# Shaping a Minibinder for a Histidyl-tRNA Synthetase

A tryptophan on a surface loop is the landmark of this site on the target, a histidyl-tRNA synthetase from Thermomonosporaceae. The sequence used here may be a single domain of the protein.

Target sequence: MSLVNGDQSADELHGPEKEPYVFLERLAMELNSQQRMRARTERTAGGAWVRVVNPKTGWFSERVKCYPDPLSGNVLCFWWEWGSKIGTADDVPGSAAVIARVLDPEPELSTGTVKTGDA

Starting minibinder, 71 residues: PTKEEMVEEIKLDIMSPLRNIFSKIMAASMELLEKNGGSEEDMDEAEEKFRQAKIKSVQEAFRIVDEIAAQ

Folding the sequences together gives this model.
């Protein structure tokens, strides 16, 4: 007979949202929802990241990490693997837009619009 | 536009083409390795080396931009 089921630990409203992996999951969901990229979180002994790829340009992926920015009061941010900041982790749509700009710079410019300038 | 804004635009402008160059080099090298009988472990090691080379290349380019901007 066990009665240890009334802990209500599920009511910690701010704990899970501060964990970097929760933000990585949200970023992957946002990237996938835009249907331009494929994104998945990965967790290994060496760390956790979002692996993101533009399938239109091949399968060369990038790893996006989430950790505090010491220059902004340790606010959690998303980062490229080379150390450039993408955006704050609580601005998931903004961070996804930066990622898309880098990985999908010309989303629909393949049709034969005449280019100006010297050809 | 401030110097910092100009630096950020330069970094954004070179991320995509630099990344694309490494992707093409890696793809060609992986085809050669597979054609010469490379194992899956050989392929994984090569991919890791290219990923690290890309990271170092971007970091060095951005370091130089930052040095110029700090003049």
């Amino acid at each position: 007979m066990s009665l240890v089921n009334g802990d209500q630990s599920a009511d910690e409203l701010h704990g899970p949202e501060k964990e970097p992996y929760v933000f990585l999951e949200r970023l992957a969901m946002e990237l996938n929802s835009q249907q331009r990229m494929r994104a998945r979180t990965e967790r290994t002994a060496g760390g956790a990241w979002v692996r993101v790829v533009n399938p239109k340009t091949g399968w060369f992926s990038e790893r996006v990490k989430c950790y505090p920015d010491p220059l902004s009061g340790n606010v959690l941010c998303f980062w490229w693997e080379w150390g450039s900041k993408i955006g704050t982790a609580d601005d998931v749509p903004g961070s996804a837009a930066v990622i898309a700009r880098v990985l999908d710079p010309e989303p629909e410019l393949s049709t034969g619009t005449v280019k100006t300038g010297d050809a | 536009p401030t110097k910092e804004e100009m630096v950020e635009e330069i970094k954004l402008d070179i991320m995509s083409p630099l990344r694309n160059i490494f992707s093409k080099i890696m793809a060609a090298s992986m085809e050669l390795l597979e054609k010469n009988g490379g194992s899956e472990e050989d392929m994984d090691e090569a991919e890791e080396k290219f990923r690290q080379a890309k990271i170092k290349s971007v970091q060095e380019a951005f370091r130089i931009v930052d040095e110029i901007a700090a003049q």

The binder's second helix lies against that tryptophan, target W82, while its first helix runs past target F60 and a helical stretch from R101 to L103. Binder R19 and K54, one from each helix, form salt bridges with target E62.

Each mutant is made from, and compared with, the parent, meaning the best design so far. Residues belong to the binder unless identified as the target's. All structures, and every gain, loss or lack of change, are computed estimates rather than measurements.

## Mutant 1: R19N

R19N is expected to weaken binding. The arginine pairs with target E62, hydrogen-bonds to the backbone of target F60 and packs against both, as well as target L103. The shorter asparagine trades all this for a hydrogen bond to the backbone of target V102, apparently a poor exchange.

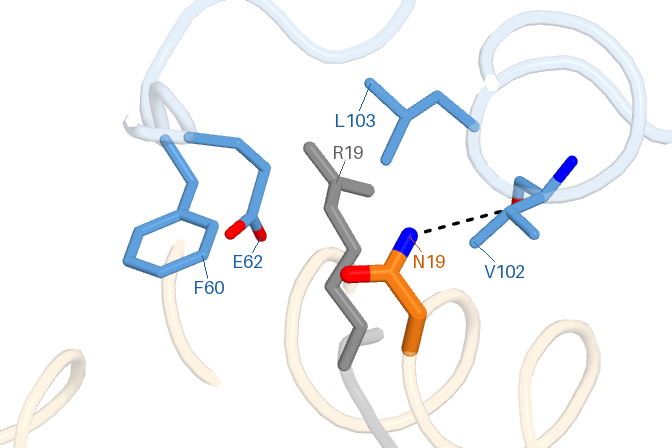
R19N beside target F60, E62, V102 and L103, with the old side chain gray, the new one orange and target residues blue. These views use one predicted model apiece and draw its polar contacts as dashes; the description keeps to bonds found in a majority of the models.

## Mutant 2: K54R

Here K54R lowers predicted binding. Arginine preserves the salt bridge to target E62 and the contacts with target F60 and W82, but no longer packs against the glutamate. Shape therefore seems to matter at this position, even when charge is conserved.

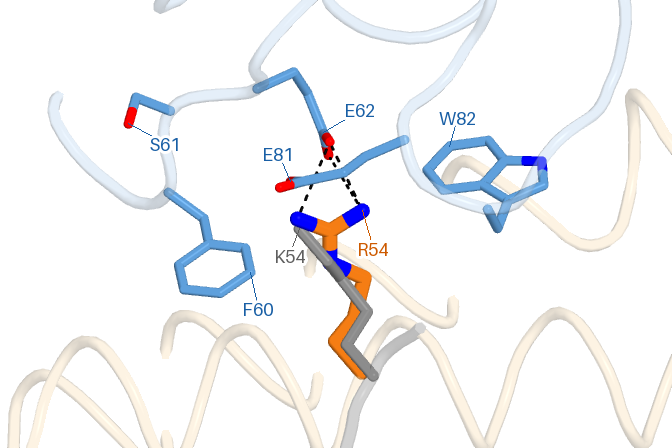
K54R among target F60, E62 and W82.

## Mutant 3: F22Y and K54T

With F22Y and K54T, the binder may well bind the target far less avidly, according to the prediction. Y22 gives up the contact with target F60, and the short T54 loses hold of target F60, E62 and W82. Neither new residue touches the target steadily, so either could be responsible.

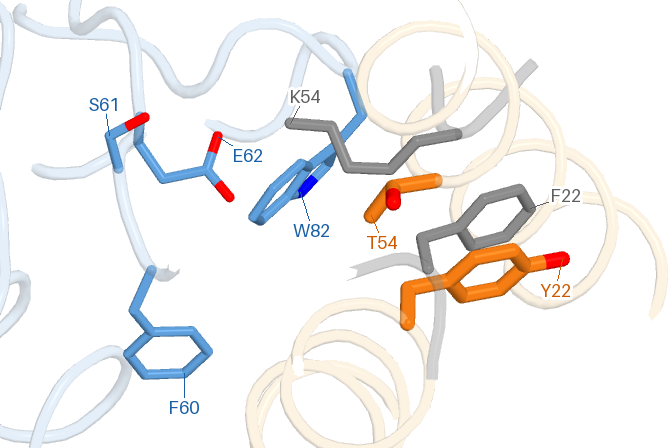
F22Y and K54T near target F60, E62 and W82.

## Mutant 4: R19K and M26T

Together, R19K and M26T are expected to weaken binding greatly. Both lie in the first helix. Lysine still touches target E62 and L103 but lacks the arginine's salt bridge and backbone hydrogen bond. T26 stays against target F60, although F22 loses that contact. The missing polar bonds are a plausible cause, but neither substitution is tested alone.

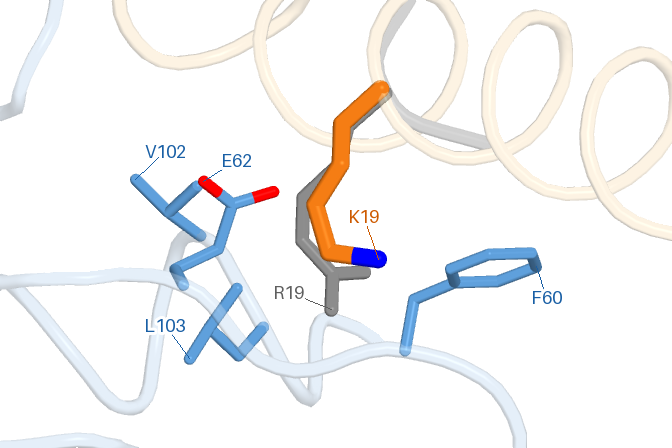
R19K beside target F60, E62 and L103.

## Mutant 5: I55H and Q59F

Here I55H and Q59F, both in the second helix, lower computed binding. Histidine retains the isoleucine's packing against target E81 and W82. Phenylalanine cannot supply the glutamine's hydrogen bond to the backbone of target W82 and finds no lasting partner. Binder R51 also exchanges its salt bridge to target E81 for hydrogen bonds to target S61, so the loss has several possible sources.

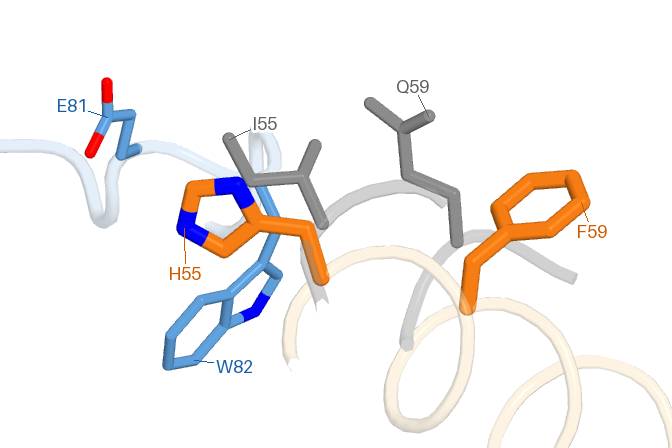
I55H and Q59F with target E81 and W82.

## Mutant 6: R51L

With R51L, the modelled binder may well bind the target less avidly. This second-helix arginine sits between opposite charges, bridging to target E81 while lying against target R63. Leucine removes the possible repulsion and still touches the glutamate, but the salt bridge is probably worth more. Binder F22 and F62 also lose their target contacts.

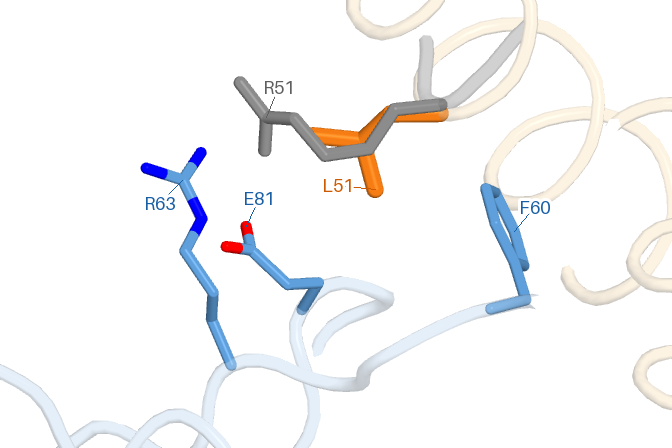
Binder R51L near target F60, R63 and E81.

## Mutant 7: F62D

F62D is expected to weaken binding. The phenylalanine, late in the second helix, rests against target W82, whereas aspartate hydrogen-bonds to target S84. A polar bond that must compete with water probably cannot repay the lost aromatic packing.

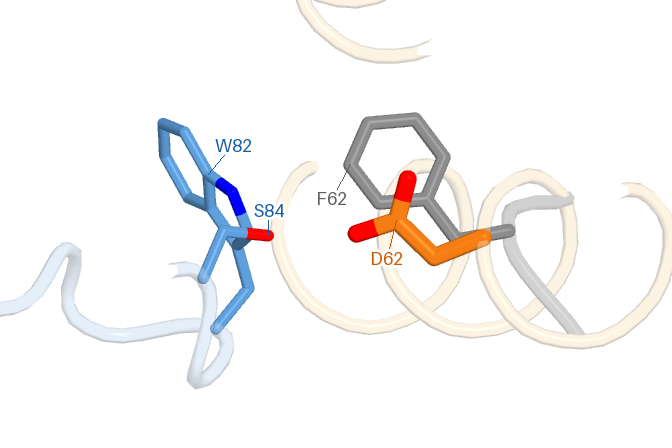
F62D beside target W82 and S84.

## Mutant 8: R19H

Here R19H keeps predicted binding about steady. Histidine maintains the packing against target F60, E62 and L103 and replaces the salt bridge with a hydrogen bond to the same glutamate. The backbone bond to target F60 goes, while binder R51 gains bonds to target S61. A well-packed hydrogen-bonding group can apparently stand in for arginine, but without a gain the parent is retained.

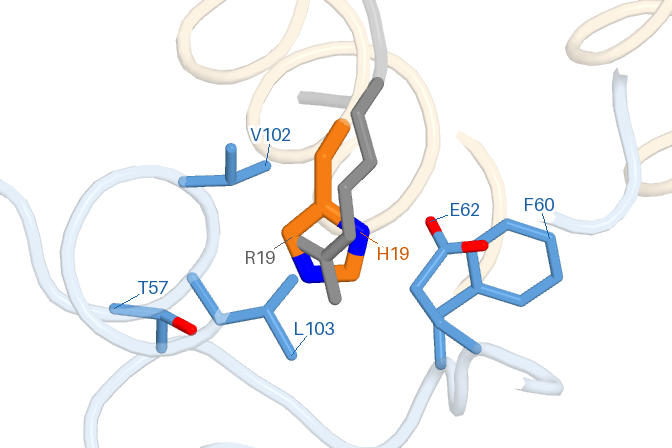
R19H among target F60, E62 and L103.

## Mutant 9: S16W and R51H

With S16W and R51H, the prediction is that the binder may well bind far less avidly. In the parent, the small S16 hydrogen-bonds to the backbone of target V102, and binder R51 pairs with target E81. The mutant cannot be placed reliably on the target, so its contacts offer no explanation. Crowding by the tryptophan is only a possibility.

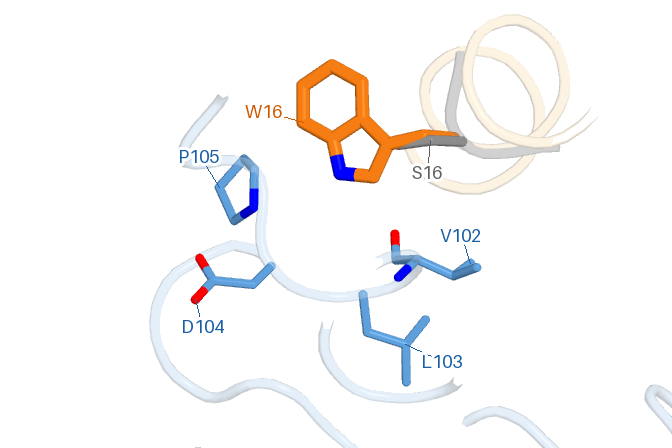
S16W near target V102, L103, D104 and P105.

## Mutant 10: F62Y

F62Y is expected to weaken binding. Tyrosine lies against target W82 as phenylalanine does, so the contacts do not explain the decline. Both replacements tried here add polarity, which hints that a nonpolar ring suits this position.

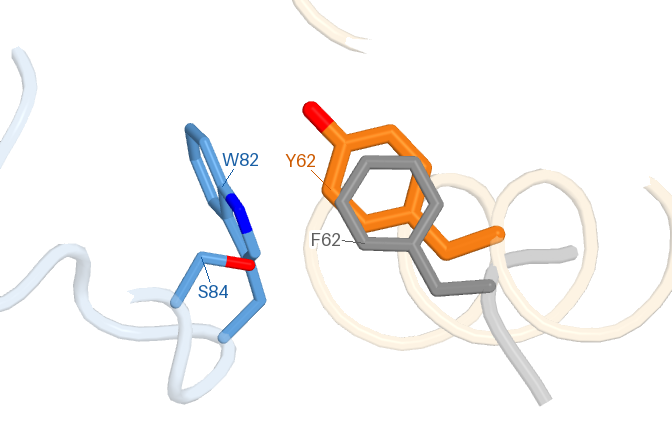
F62Y beside target W82 and S84.

## Mutant 11: M26Y and K54Y

Here M26Y and K54Y raise predicted binding. Y26 keeps the methionine's contact with target F60 and extends to target W59. Y54 packs among target F60, E62 and W82, hydrogen-bonding to the glutamate where lysine forms a salt bridge. Tyrosine plausibly suits this mixed surface by offering both a ring and a hydroxyl.

Elsewhere, binder R51 gains hydrogen bonds to target S61, while M15 parts from target W80, and F22 and S23 from target F60. The gain belongs to the pair, and both tyrosines pass into the new parent.

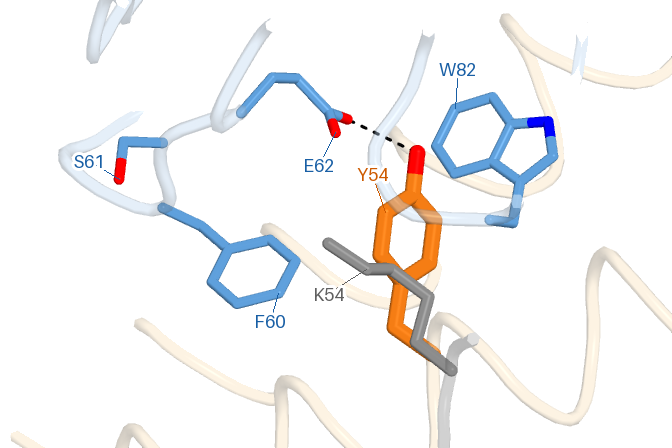
K54Y among target F60, S61, E62 and W82.

## Mutant 12: R19H and Y54K

With R19H and Y54K, the modelled binder may well hold the target less avidly. H19 again hydrogen-bonds to target E62, and the restored lysine regains its salt bridge there, but binder R51 loses its bonds to target S61. Because R19H alone is roughly neutral in the earlier parent, the result suggests that tyrosine outperforms lysine at position 54.

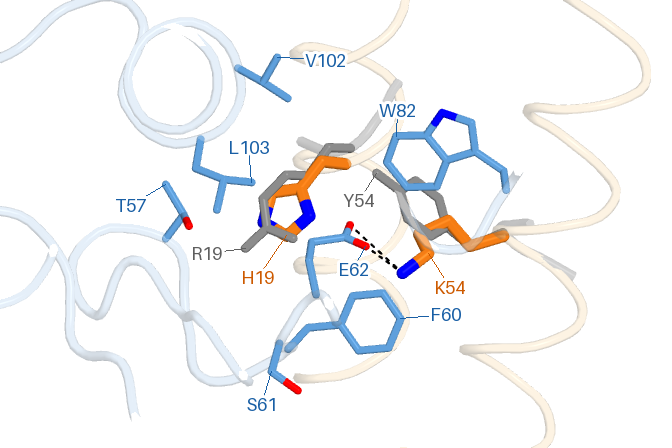
R19H and Y54K with target F60, E62, W82 and L103.

## Mutant 13: F50I

F50I is expected to improve binding. The phenylalanine, in the second helix, only grazes target F60, whereas isoleucine settles against it and F22 regains its own contact with that ring. The smaller, branched side chain may let both helices fit around it more closely. I50 joins the tyrosines in the parent.

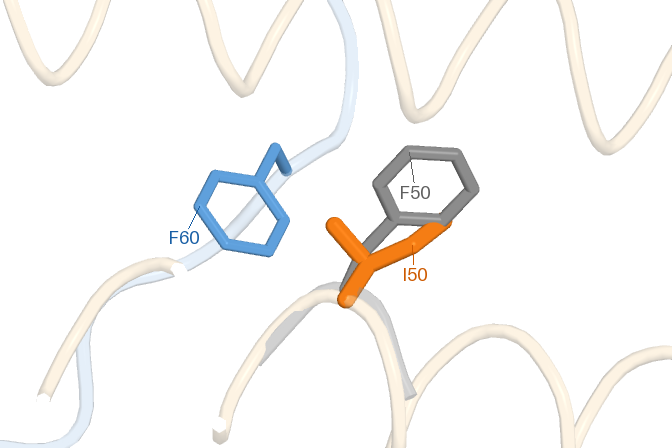
F50I beside target F60.

## Mutant 14: D13W and R19V

Here D13W and R19V sharply lower computed binding. The first helix loses the salt bridges from D13 to target R101 and from R19 to target E62, along with the bond to the backbone of target F60. Tryptophan makes no stable contact in return, and valine touches only target L103. Both substitutions may contribute.

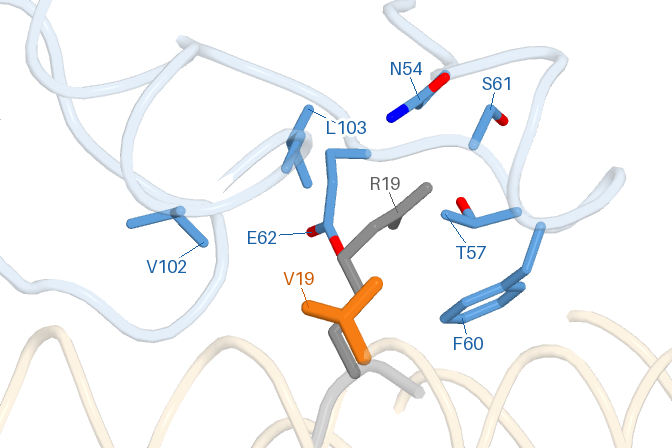
R19V near target F60, E62 and L103.

## Mutant 15: F22I

With F22I, the binder may well bind the target much as before, the prediction suggests. Isoleucine takes over the packing against target F60, so an aromatic ring seems unnecessary here. Nearby changes may offset each other: S23 gains a hydrogen bond to the backbone of target T57 as S16 loses its bond to target V102. The parent keeps F22.

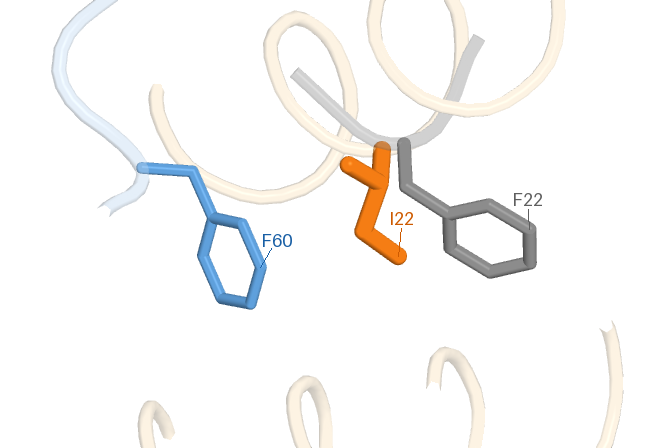
F22I against target F60.

## Mutant 16: Y26I

Y26I is expected to weaken binding greatly. Isoleucine still meets target F60 but falls short of target W59. Binder I50 also loses its packing, and E47 its salt bridge to the target's R51. This single substitution shows that Y26 matters in the present parent, probably because its long ring spans both aromatic residues of the loop.

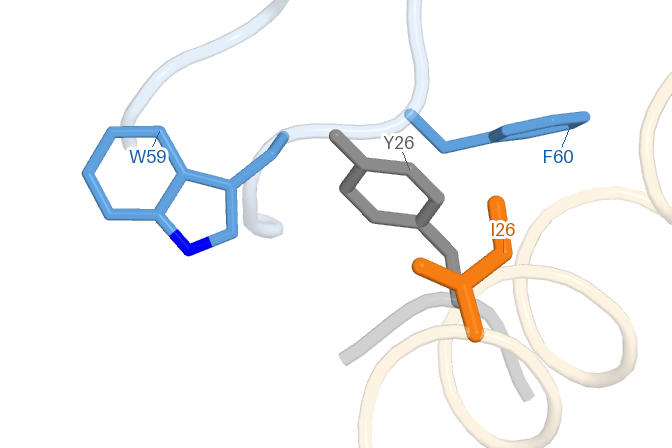
Y26I beside target W59 and F60.

## Mutant 17: R19E and Y54F

Here R19E and Y54F lower predicted binding steeply. E19 puts a negative charge beside target E62, while F54 keeps the tyrosine's packing but lacks the hydroxyl that bonds to that glutamate. Salt bridges from binder E47 and R51 also disappear. Repulsion is a likely contributor, though its cost cannot be separated from that of the missing hydroxyl.

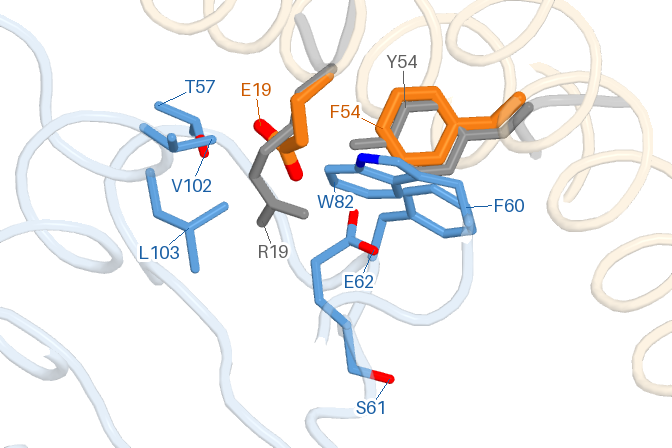
R19E and Y54F around target F60, E62 and W82.

## Mutant 18: M15A

With M15A, the modelled binder may well bind the target more avidly. Alanine, in the first helix, gives up the methionine's contact with target W80 but still touches target W82 and V102. Meanwhile S16 gains packing against target V102, and R19 against target E62. A small, helix-favoring residue perhaps lets its neighbors sit closer. A15 is carried into the parent.

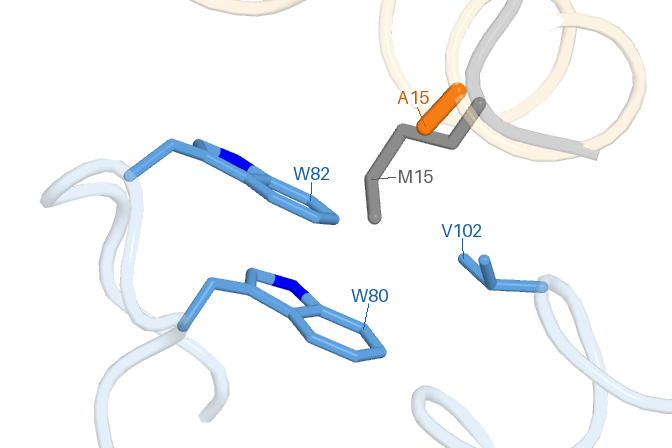
M15A among target W80, W82 and V102.

## Mutant 19: R19I

R19I is expected to weaken binding severely. Isoleucine touches target E62 and L103 but can form neither the salt bridge nor the hydrogen bond to the backbone of target F60. A15 also parts from target V102. Covering a carboxylate with a nonpolar side chain is probably costly, and the parent keeps R19.

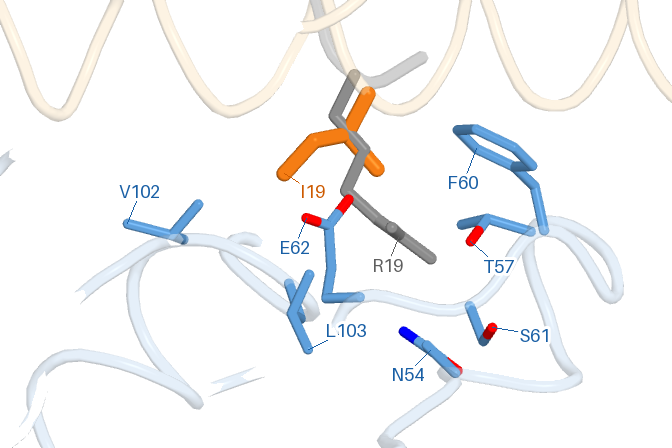
R19I near target F60, E62, V102 and L103.

## The best design

Mutant 18 is the best design overall. It carries M15A, M26Y, F50I and K54Y, has a confidently modelled interface, and is predicted to bind far better than the starting minibinder.

Final sequence: PTKEEMVEEIKLDIASPLRNIFSKIYAASMELLEKNGGSEEDMDEAEEKIRQAYIKSVQEAFRIVDEIAAQ

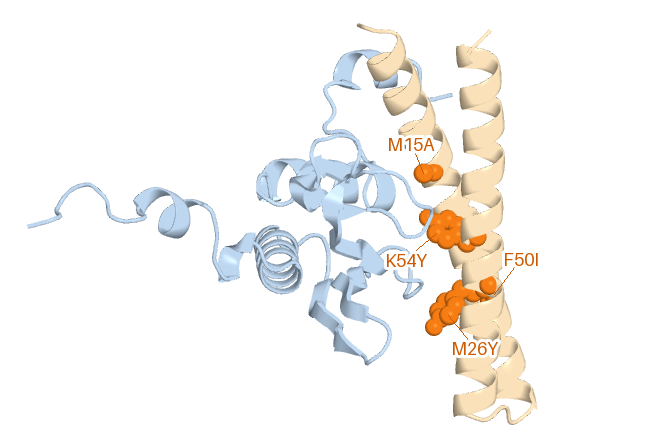
The whole final complex, with the target pale blue, the binder pale orange and the side chains that differ from the start as orange spheres.

## What this target wants from a binder

The predictions favor hydrophobic packing around target W59, F60 and W82, combined with polar partners for target E62. Position 19 does best with a side chain that both packs and bonds to that glutamate: arginine, or histidine in the starting background. Tyrosine is favored at position 54, where it serves the same double role, and at position 26, where it spans target W59 and F60.

Larger is not always better. Alanine is preferred to methionine at 15 and isoleucine to phenylalanine at 50, while 22 accepts either phenylalanine or isoleucine. Arginine is favored at 51, near target E81, and phenylalanine at 62, against target W82. The best design also keeps hydrogen bonds from S16 and Q59 to the target backbone and sets acidic residues against target R51, R63 and R101, although these are not tested individually.

The predictions argue against asparagine, aliphatic or acidic residues at 19, arginine at 54, isoleucine at 26, leucine at 51 and added polarity at 62. Above all, they favor covering the target's aromatic rings while keeping its E62 supplied with polar partners.